# Sequence variants of a helical minibinder against a DUF4375 domain-containing protein

## Target and binding site

The target is a DUF4375 domain-containing protein from Bacillaceae; the sequence shown may be one domain of it. DUF marks a domain family whose function was unknown when it was named.

Target sequence: MGRLEFEDWEQRWKELFEKLEKEGYINLSSDERLWYNVRGFIDAINSGGIGSFYIDKWFENMNDTLDDLKKLEANNAIEMLNQVNELLPKGILLRDPDEISDVFANMDEQSEEFDEFLNELNEKFEEDIEDELETKLDEVVKRLLN

The site is mostly helical. One part, from Ile45 to Trp58, offers small and polar residues (Asn46, Ser47, Gly48, Gly51, Ser52) beside Ile55, Asp56 and Trp58. The other part is rich in acid: Asp108, Glu109, Glu123, Glu126 and Glu127.

The binder is a 77-residue minibinder.

Starting sequence: IDLRLLAMVKKKLGEEGAEAYESVFEMAAKVPPSKELNKIVREFNYAVRKAKAKGKLTLEKIKELAEKRKEEIRALL

This is the structural model for those sequences.
């Protein structure tokens, strides 16, 4: 089974965003939330790497995103997130998103080893994780299109 | 090209800032797709986000970041 193409899902994605705007995140169905969170995860990494996932609003739904990745059985993506989270200051993910963003940006600026680690994760995502994740995500999207 | 980031740059830094940001992607369009190109673009977008997060995203800064990445992209030609 090939990958879904933009034309296959574009309209349903617009409907999802309309629902999100009018009814809010909490009212998304399980599959809609999964699509939103996992697409956001993939797009953040492709746009600016794993660091962008933490600096932008994407991390606002970190626990939900981890749960959604578990539903996909996307263990490599979960491990990638766990590896980054283990390096963050204890309790940081319980703080204000703006504080998390600032702390993350400072860590990257002050540690060449941390920056190299993030780059290695970005390369692993591109080589080994993205295609599997996109394939698994397509199966969820197909359910929403039907 | 990250349209959300472009919109933020345009709002904060005006058309000149948006043009600087876009110039990276105009240069990228001249090069065949590759993992090395993807890395350069990711690093550019990440650097723009970090500058914003630190309150240091100025017109001078976005131009500096864009020129650095365009040099790296040119090396792929």
């Amino acid at each position: 089974m090939g990958r879904l193409e933009f034309e296959d899902w574009e309209q349903r994605w617009k409907e999802l965003f309309e629902k999100l705007e009018k009814e809010g995140y909490i009212n998304l169905s399980s599959d809609e939330r999964l699509w939103y969170n996992v697409r956001g995860f993939i797009d953040a990494i492709n746009s600016g790497g794993i660091g962008s996932f933490y600096i932008d609003k994407w991390f606002e739904n970190m626990n939900d995103t981890l749960d959604d990745l578990k539903k996909l059985e996307a263990n490599n993506a979960i491990e990638m997130l766990n590896q980054v989270n283990e390096l963050l200051p204890k309790g940081i993910l319980l703080r204000d998103p703006d504080e998390i963003s600032d702390v993350f940006a400072n860590m990257d600026e002050q540690s060449e080893e941390f920056d190299e680690f993030l780059n290695e994760l970005n390369e692993k995502f591109e080589e080994d994780i993205e295609d599997e994740l996109e394939t698994k995500l397509d199966e969820v999207v197909k359910r929403l299109l039907n | 090209i990250d349209l959300r980031l472009l919109a933020m740059v345009k709002k904060k830094l005006g058309e000149e800032g948006a043009e600087a940001y876009e110039s990276v992607f105009e240069m990228a369009a001249k090069v065949p797709p590759s993992k090395e190109l993807n890395k350069i673009v990711r690093e550019f977008n990440y650097a723009v986000r970090k500058a914003k997060a630190k309150g240091k995203l100025t017109l001078e800064k976005i131009k500096e970041l864009a020129e650095k990445r365009k040099e790296e992209i040119r090396a792929l030609l």

Its third helix provides most of the contacts. Tyr46 lies against target Gly48, Gly51, Ser52, Ile55 and Asp108, while Lys35, Arg42, Arg49 and Lys50 pair with target acids. Asp2 and Arg4, near the N-terminus, reach Ser47 and Trp58. All structures and outcomes here are computed; none is measured. Each mutant is compared with the parent sequence, the best design so far, and replaces it only if predicted to be better.

## K39Q/R42G

Both substitutions lie in helix 3. Lys39 has no steady target contact. Arg42 covers target Asn46, Ser47 and Gly48 and forms a salt bridge with Glu126. The mutant is predicted to impair binding severely, and the parent sequence stays. The model no longer places the complex reliably, so new contacts cannot be read. Glycine has no side chain to replace arginine's charge, a likely contributor, though the two changes are not separated.

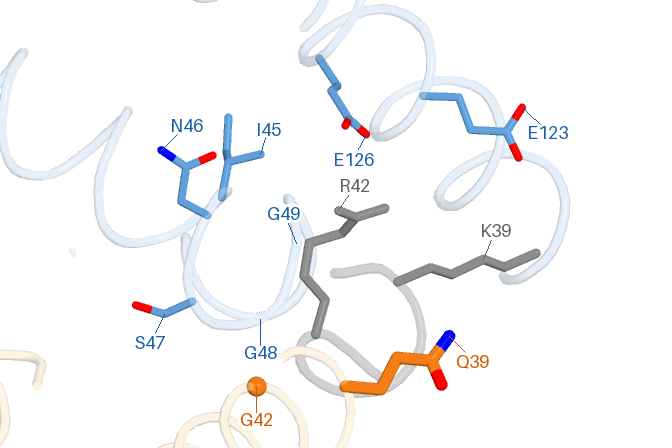
Close-up of K39Q/R42G, with the old side chains gray, the new ones orange and target residues, including Ser47, Gly48 and Glu126, blue. Each close-up shows one of several predicted models, with close polar atoms joined by dashes; the description keeps to bonds found in a majority of the models.

## V41K

Val41, also in helix 3, only grazes target Ser47. Replacing it with lysine gives a mutant that comes out ahead in the prediction, and V41K enters the parent sequence. Lys41 makes the same marginal contact with Ser47, so the contacts do not explain the gain. A general attraction between the added positive charge and this acidic target is one possibility.

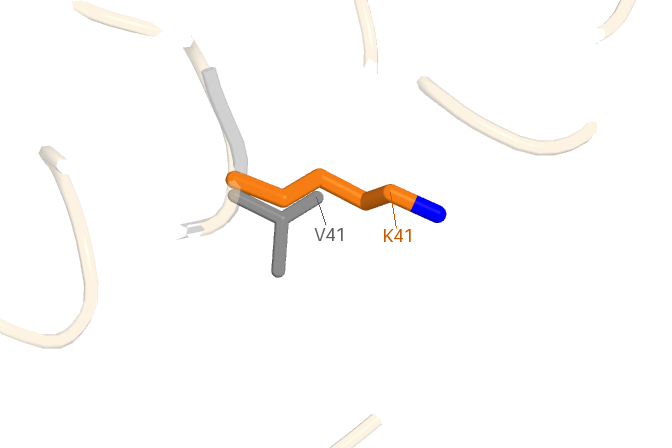
Close-up of V41K, where no target residue is close enough to be drawn.

## R42S/R49E

Arg42 touches Asn46, Ser47 and Gly48 and pairs with Glu126 of the target. Arg49, further along the same helix, hydrogen-bonds to Ser47, contacts Ser52 and forms a salt bridge with Asp56. With both replaced, the modelled interface deteriorates greatly, and the parent sequence is retained. Ser42 keeps only Gly48. Glu49 contacts Ser52 and Asp56, but its negative charge now sits near that of Asp56; the hydrogen bond from binder Asn38 to Glu126 also disappears. Lost and reversed charge probably both matter, in unknown proportion.

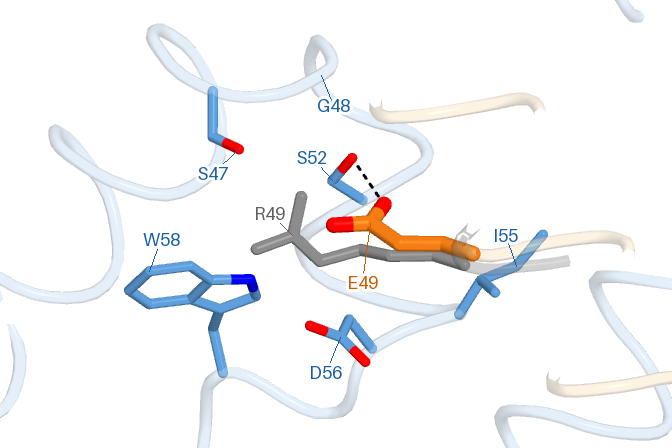
Close-up of R49E near target Ser47, Ser52, Ile55 and Asp56.

## Y46T/K54N

Tyr46 sits at the center of helix 3's contact surface, against target Gly48, Gly51, Ile55 and Asp108, with a hydrogen bond to Asp108. Lys54, nearer the helix end, forms a salt bridge with Glu109. This mutant is inferior by a wide margin in the prediction, so the parent sequence is unchanged. No trustworthy arrangement emerges from the model. Threonine is much smaller than tyrosine and has no aromatic ring, which may leave the surface poorly filled; the loss of Lys54's charge could add to the harm.

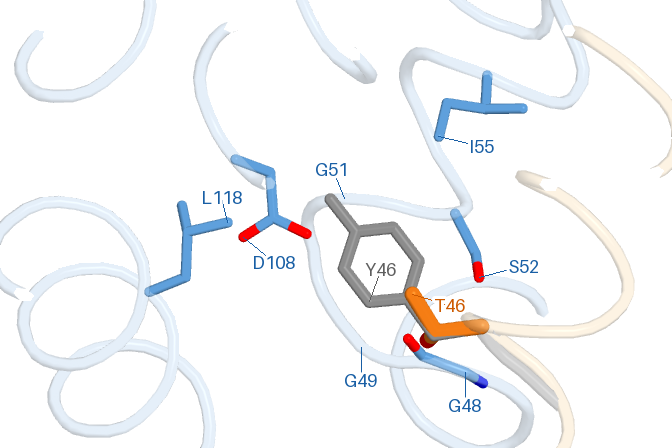
Close-up of Y46T, laid onto the earlier design's pose, near target Gly48, Gly51, Ile55 and Asp108.

## R42K/Y46A

Here Arg42, the partner of target Glu126, becomes lysine, which keeps the positive charge. Tyr46, with its broad contact and its hydrogen bond to Asp108, becomes alanine. The mutant is expected to be a far weaker binder and is not adopted. Its placement on the target is uncertain, so neither new side chain can be assigned contacts. Alanine lacks the ring and the hydroxyl of tyrosine, a plausible cause, but the lysine's share is unresolved.

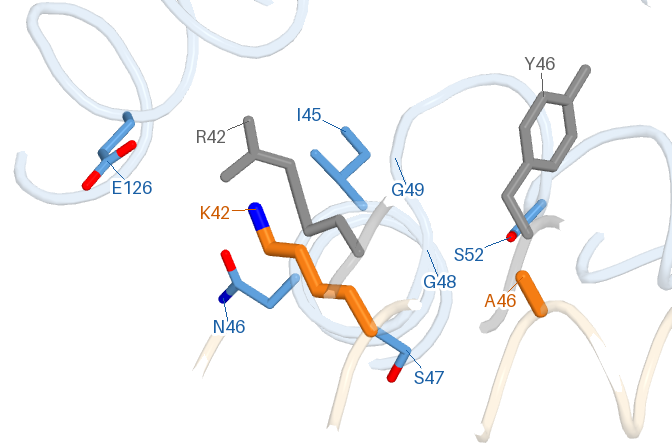
Close-up of R42K/Y46A near target Ser47, Gly48, Ser52 and Glu126.

## N38L

Asn38 lies on helix 3 and hydrogen-bonds to target Glu126. Leucine is similar in size but nonpolar. This single substitution is predicted to impair binding strongly, and the parent sequence keeps asparagine. Leu38 has only a marginal contact with Glu126. The likely reason is that a nonpolar side chain cannot replace the hydrogen bond to a charged acid.

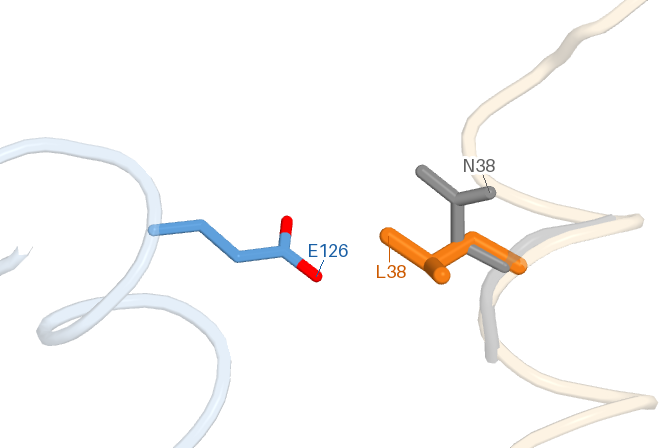
Close-up of N38L beside target Glu126.

## R49I/K63R

Arg49 hydrogen-bonds to target Ser47, contacts Ser52 and Asp56, and forms a salt bridge with Asp56. Lys63, in helix 4, has no steady target contact. With isoleucine and arginine in their places, the modelled interface improves, and both substitutions join the parent sequence. Ile49 gives up the polar contacts and rests against Ile55 and Asp56, while Arg63 remains clear of the target. Nonpolar contact with Ile55 may repay the lost salt bridge, but K63R is not tested apart from it.

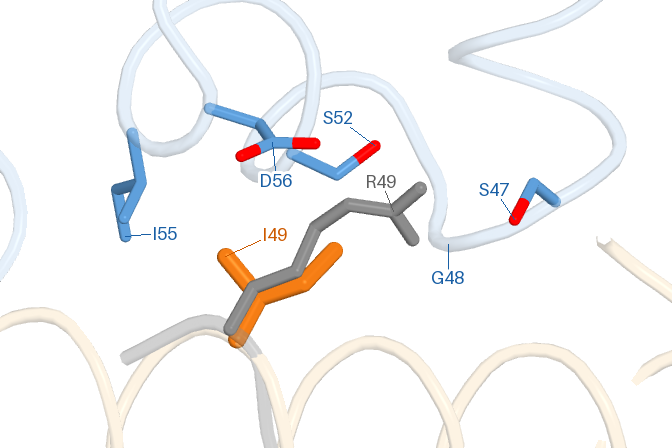
Close-up of R49I near target Ser47, Ser52, Ile55 and Asp56.

## R4E/Y46E

Arg4, in helix 1, lies against target Trp58. Tyr46 covers Gly48, Gly51, Ser52 and Ile55 and hydrogen-bonds to Asp108. Glutamate at both positions makes the mutant a much weaker binder by prediction, and the parent sequence stands. The model yields no dependable placement. Putting negative charge at position 46, where the parent meets Asp108, is probably unfavorable, although R4E may contribute.

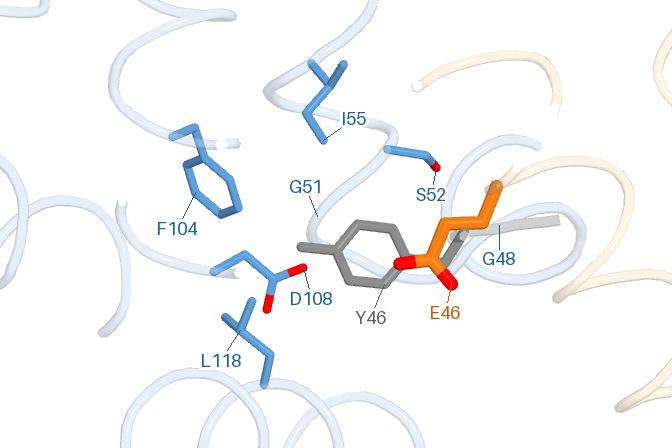
Close-up of Y46E near target Gly48, Ile55, Phe104 and Asp108.

## K50M

Lys50, in helix 3, contacts target Ile55 and forms a salt bridge with Asp108. Methionine has comparable length but no charge. The prediction barely separates this mutant from the parent sequence, which is kept. Met50 touches Ile55, Phe104 and Ala105, so added nonpolar contact may offset the lost salt bridge.

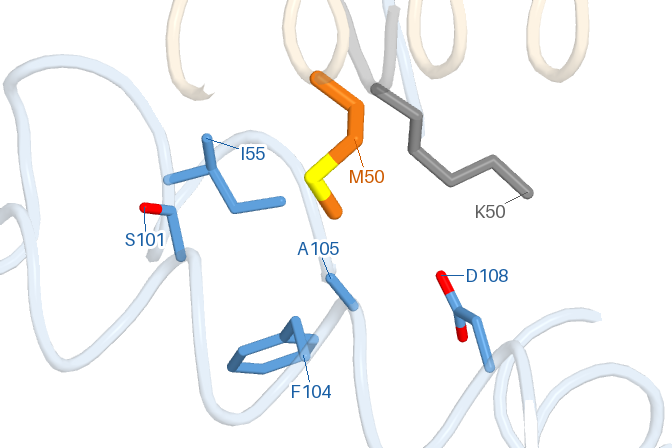
Close-up of K50M near target Ile55, Phe104, Ala105 and Asp108.

## R4S

This mutant shortens Arg4, the helix 1 residue lying against target Trp58, to serine. Its predicted binding is essentially level with that of the parent sequence, which remains in place. Ser4 has no steady target contact. Elsewhere, binder Lys35 gains contact with Glu127 and Lys54 loses a hydrogen bond to Asn106. The Trp58 contact therefore seems to contribute little.

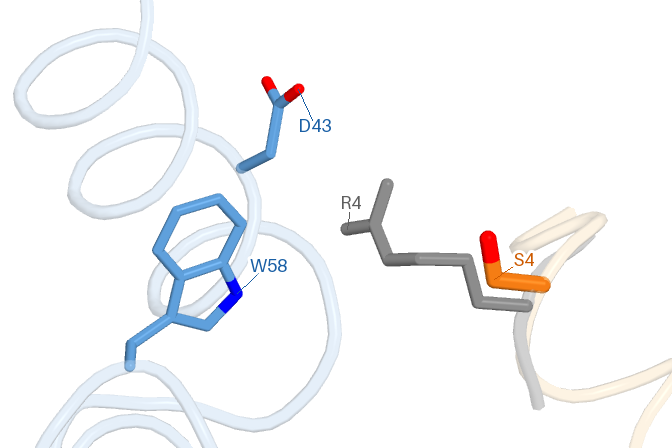
Close-up of R4S near target Asp43 and Trp58.

## D2H/A53E

Asp2, in the N-terminal loop, contacts target Ser47 and hydrogen-bonds to it. Ala53, in helix 3, lies at the margin of Ile55, Ser101 and Asp102. Changing them to histidine and glutamate is predicted to impair binding severely, and neither change is kept. His2 loses Ser47, and binder Asn45 loses its hydrogen bond to the same residue. Glu53 reaches Ile55 and pairs with target Lys57, yet also sits near Asp56, whose like charge may cancel the benefit. The two effects cannot be told apart.

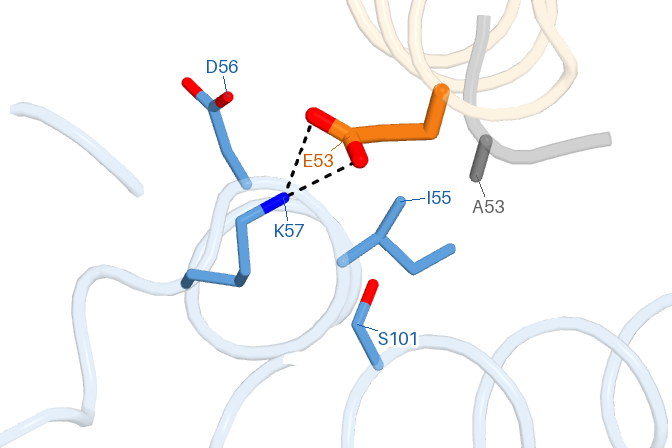
Close-up of A53E near target Ile55, Asp56, Lys57 and Ser101.

## E19Q/I73A

Glu19 in helix 2 and Ile73 in helix 4 both lack steady target contacts. Their replacement by glutamine and alanine yields a mutant that is superior by the score, and the pair is carried forward. Neither new residue meets the target, and Lys54 loses its hydrogen bond to Asn106. The contacts do not account for the gain, nor show which substitution brings it.

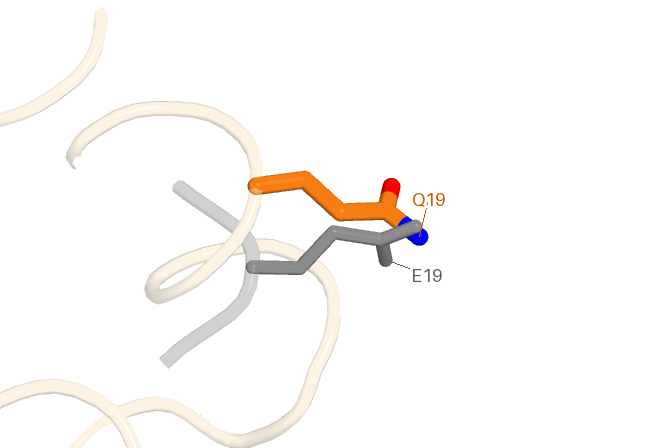
Close-up of E19Q, where no target residue is close enough to be drawn.

## L3E/I49L

Leu3, in helix 1, has no steady target contact. Ile49 rests against target Ile55 and Asp56. With glutamate and leucine there instead, predicted binding is practically unchanged, and the parent sequence is retained. Glu3 stays off the target; Leu49 touches Ser52 and Asp56, and a salt bridge from binder Lys52 to Asp56 is lost. Isoleucine and leucine are alike in size and polarity, which fits the small effect.

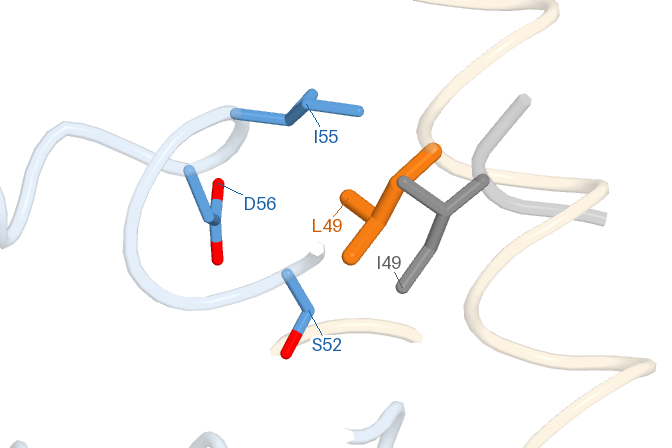
Close-up of I49L near target Ser52, Ile55 and Asp56.

## K35P/A53V

Lys35, at the start of helix 3, contacts target Glu127 and forms a salt bridge with it. Ala53 is only marginally near Ile55. The proline and valine mutant comes out behind in the prediction, so the parent sequence holds. Pro35 has just a slight contact with Glu126, and Val53 skirts Ile55, Ser101 and Asp102. Loss of the lysine's charge opposite Glu127 is a reasonable explanation, but A53V is not excluded.

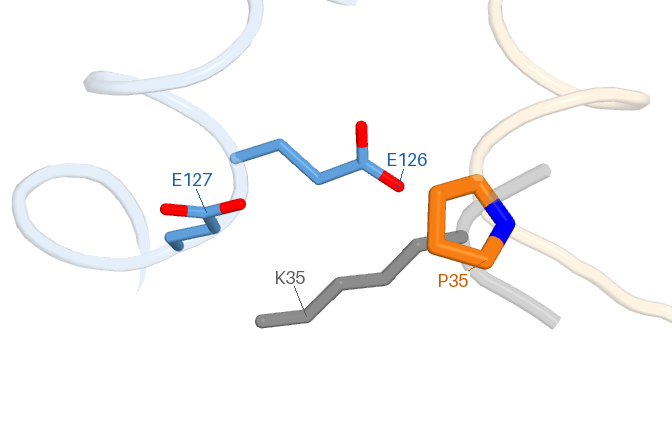
Close-up of K35P near target Glu126 and Glu127.

## N45D/Y46D

Asn45 contacts target Ser47 and hydrogen-bonds to both its backbone and its side chain. Its neighbor Tyr46 makes the broad contact around Gly48 and Ile55 and the hydrogen bond to Asp108. Aspartate at both positions leaves the mutant far inferior in the prediction, and the parent sequence persists. The modelled complex is too uncertain to read. Two added negative charges near an acidic surface are a likely problem, but their effects are not separated.

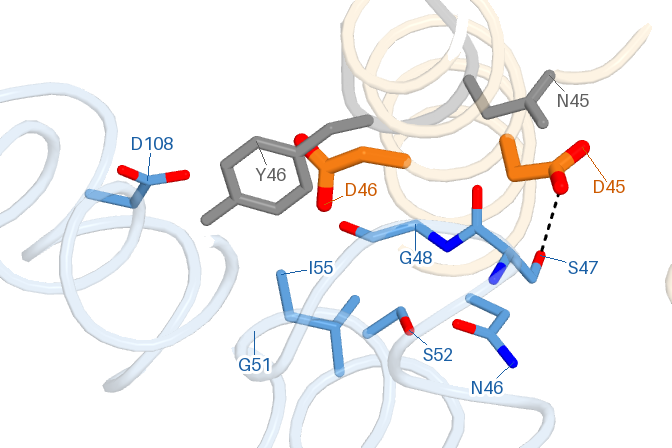
Close-up of N45D/Y46D near target Ser47, Gly48, Ile55 and Asp108.

## D2E/K35P

Asp2 contacts target Ser47 and hydrogen-bonds to it; Lys35 pairs with Glu127. Glutamate preserves the charge at position 2, whereas proline removes it at position 35. The mutant is expected to be a weaker binder, and the parent sequence is not replaced. Glu2 only skims Ser47, and Pro35 has a slight contact with Glu126. The missing Lys35 salt bridge is again a plausible reason, with D2E possibly adding to it.

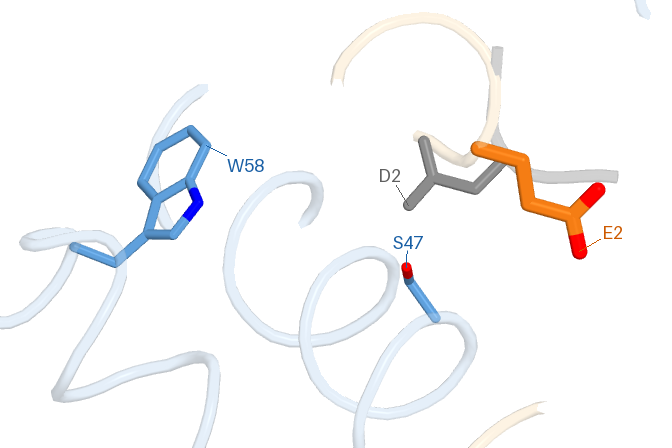
Close-up of D2E near target Ser47 and Trp58.

## Final design

The best design carries V41K, R49I, K63R, E19Q and I73A, and is predicted to bind far better than the starting sequence.

Final sequence: IDLRLLAMVKKKLGEEGAQAYESVFEMAAKVPPSKELNKIKREFNYAVIKAKAKGKLTLEKIRELAEKRKEEARALL

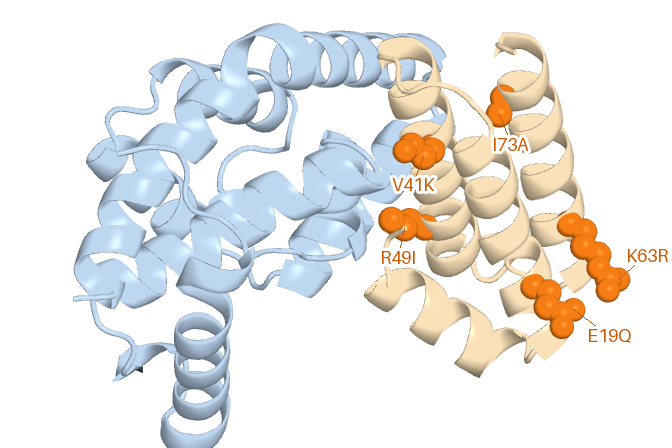
The whole final complex, with the target pale blue, the binder pale orange and the side chains that differ from the start shown as orange spheres.

## What this target wants from a binder

The predictions favor a helix that brings one aromatic residue, several polar or positive ones and a nonpolar one to the site. Tyrosine at position 46 appears central: threonine, alanine, glutamate and aspartate all accompany large losses, though always alongside another substitution. Asparagine at 38 has the clearest support, since N38L alone is strongly unfavorable. Arginine at 42, facing target Glu126, is also favored; glycine, serine and even lysine fare badly there, again only in combinations.

Lysine at 35 suits Glu127, and both proline mutants are predicted to be weaker. Asparagine at 45 and aspartate at 2 serve Ser47, but their separate worth is untested. Near Ile55, position 49 favors isoleucine or leucine, with the caution that R49I arrives together with K63R. Position 50 accepts lysine or methionine, and position 4 tolerates serine.

Extra negative charge facing Asp56 or Asp108 is best avoided, as are small replacements for Tyr46. Lysine at 41 is favored by a single-substitution comparison, although its contacts do not say why. The gain from E19Q/I73A, away from the interface, is a reminder that contacts alone do not explain every prediction.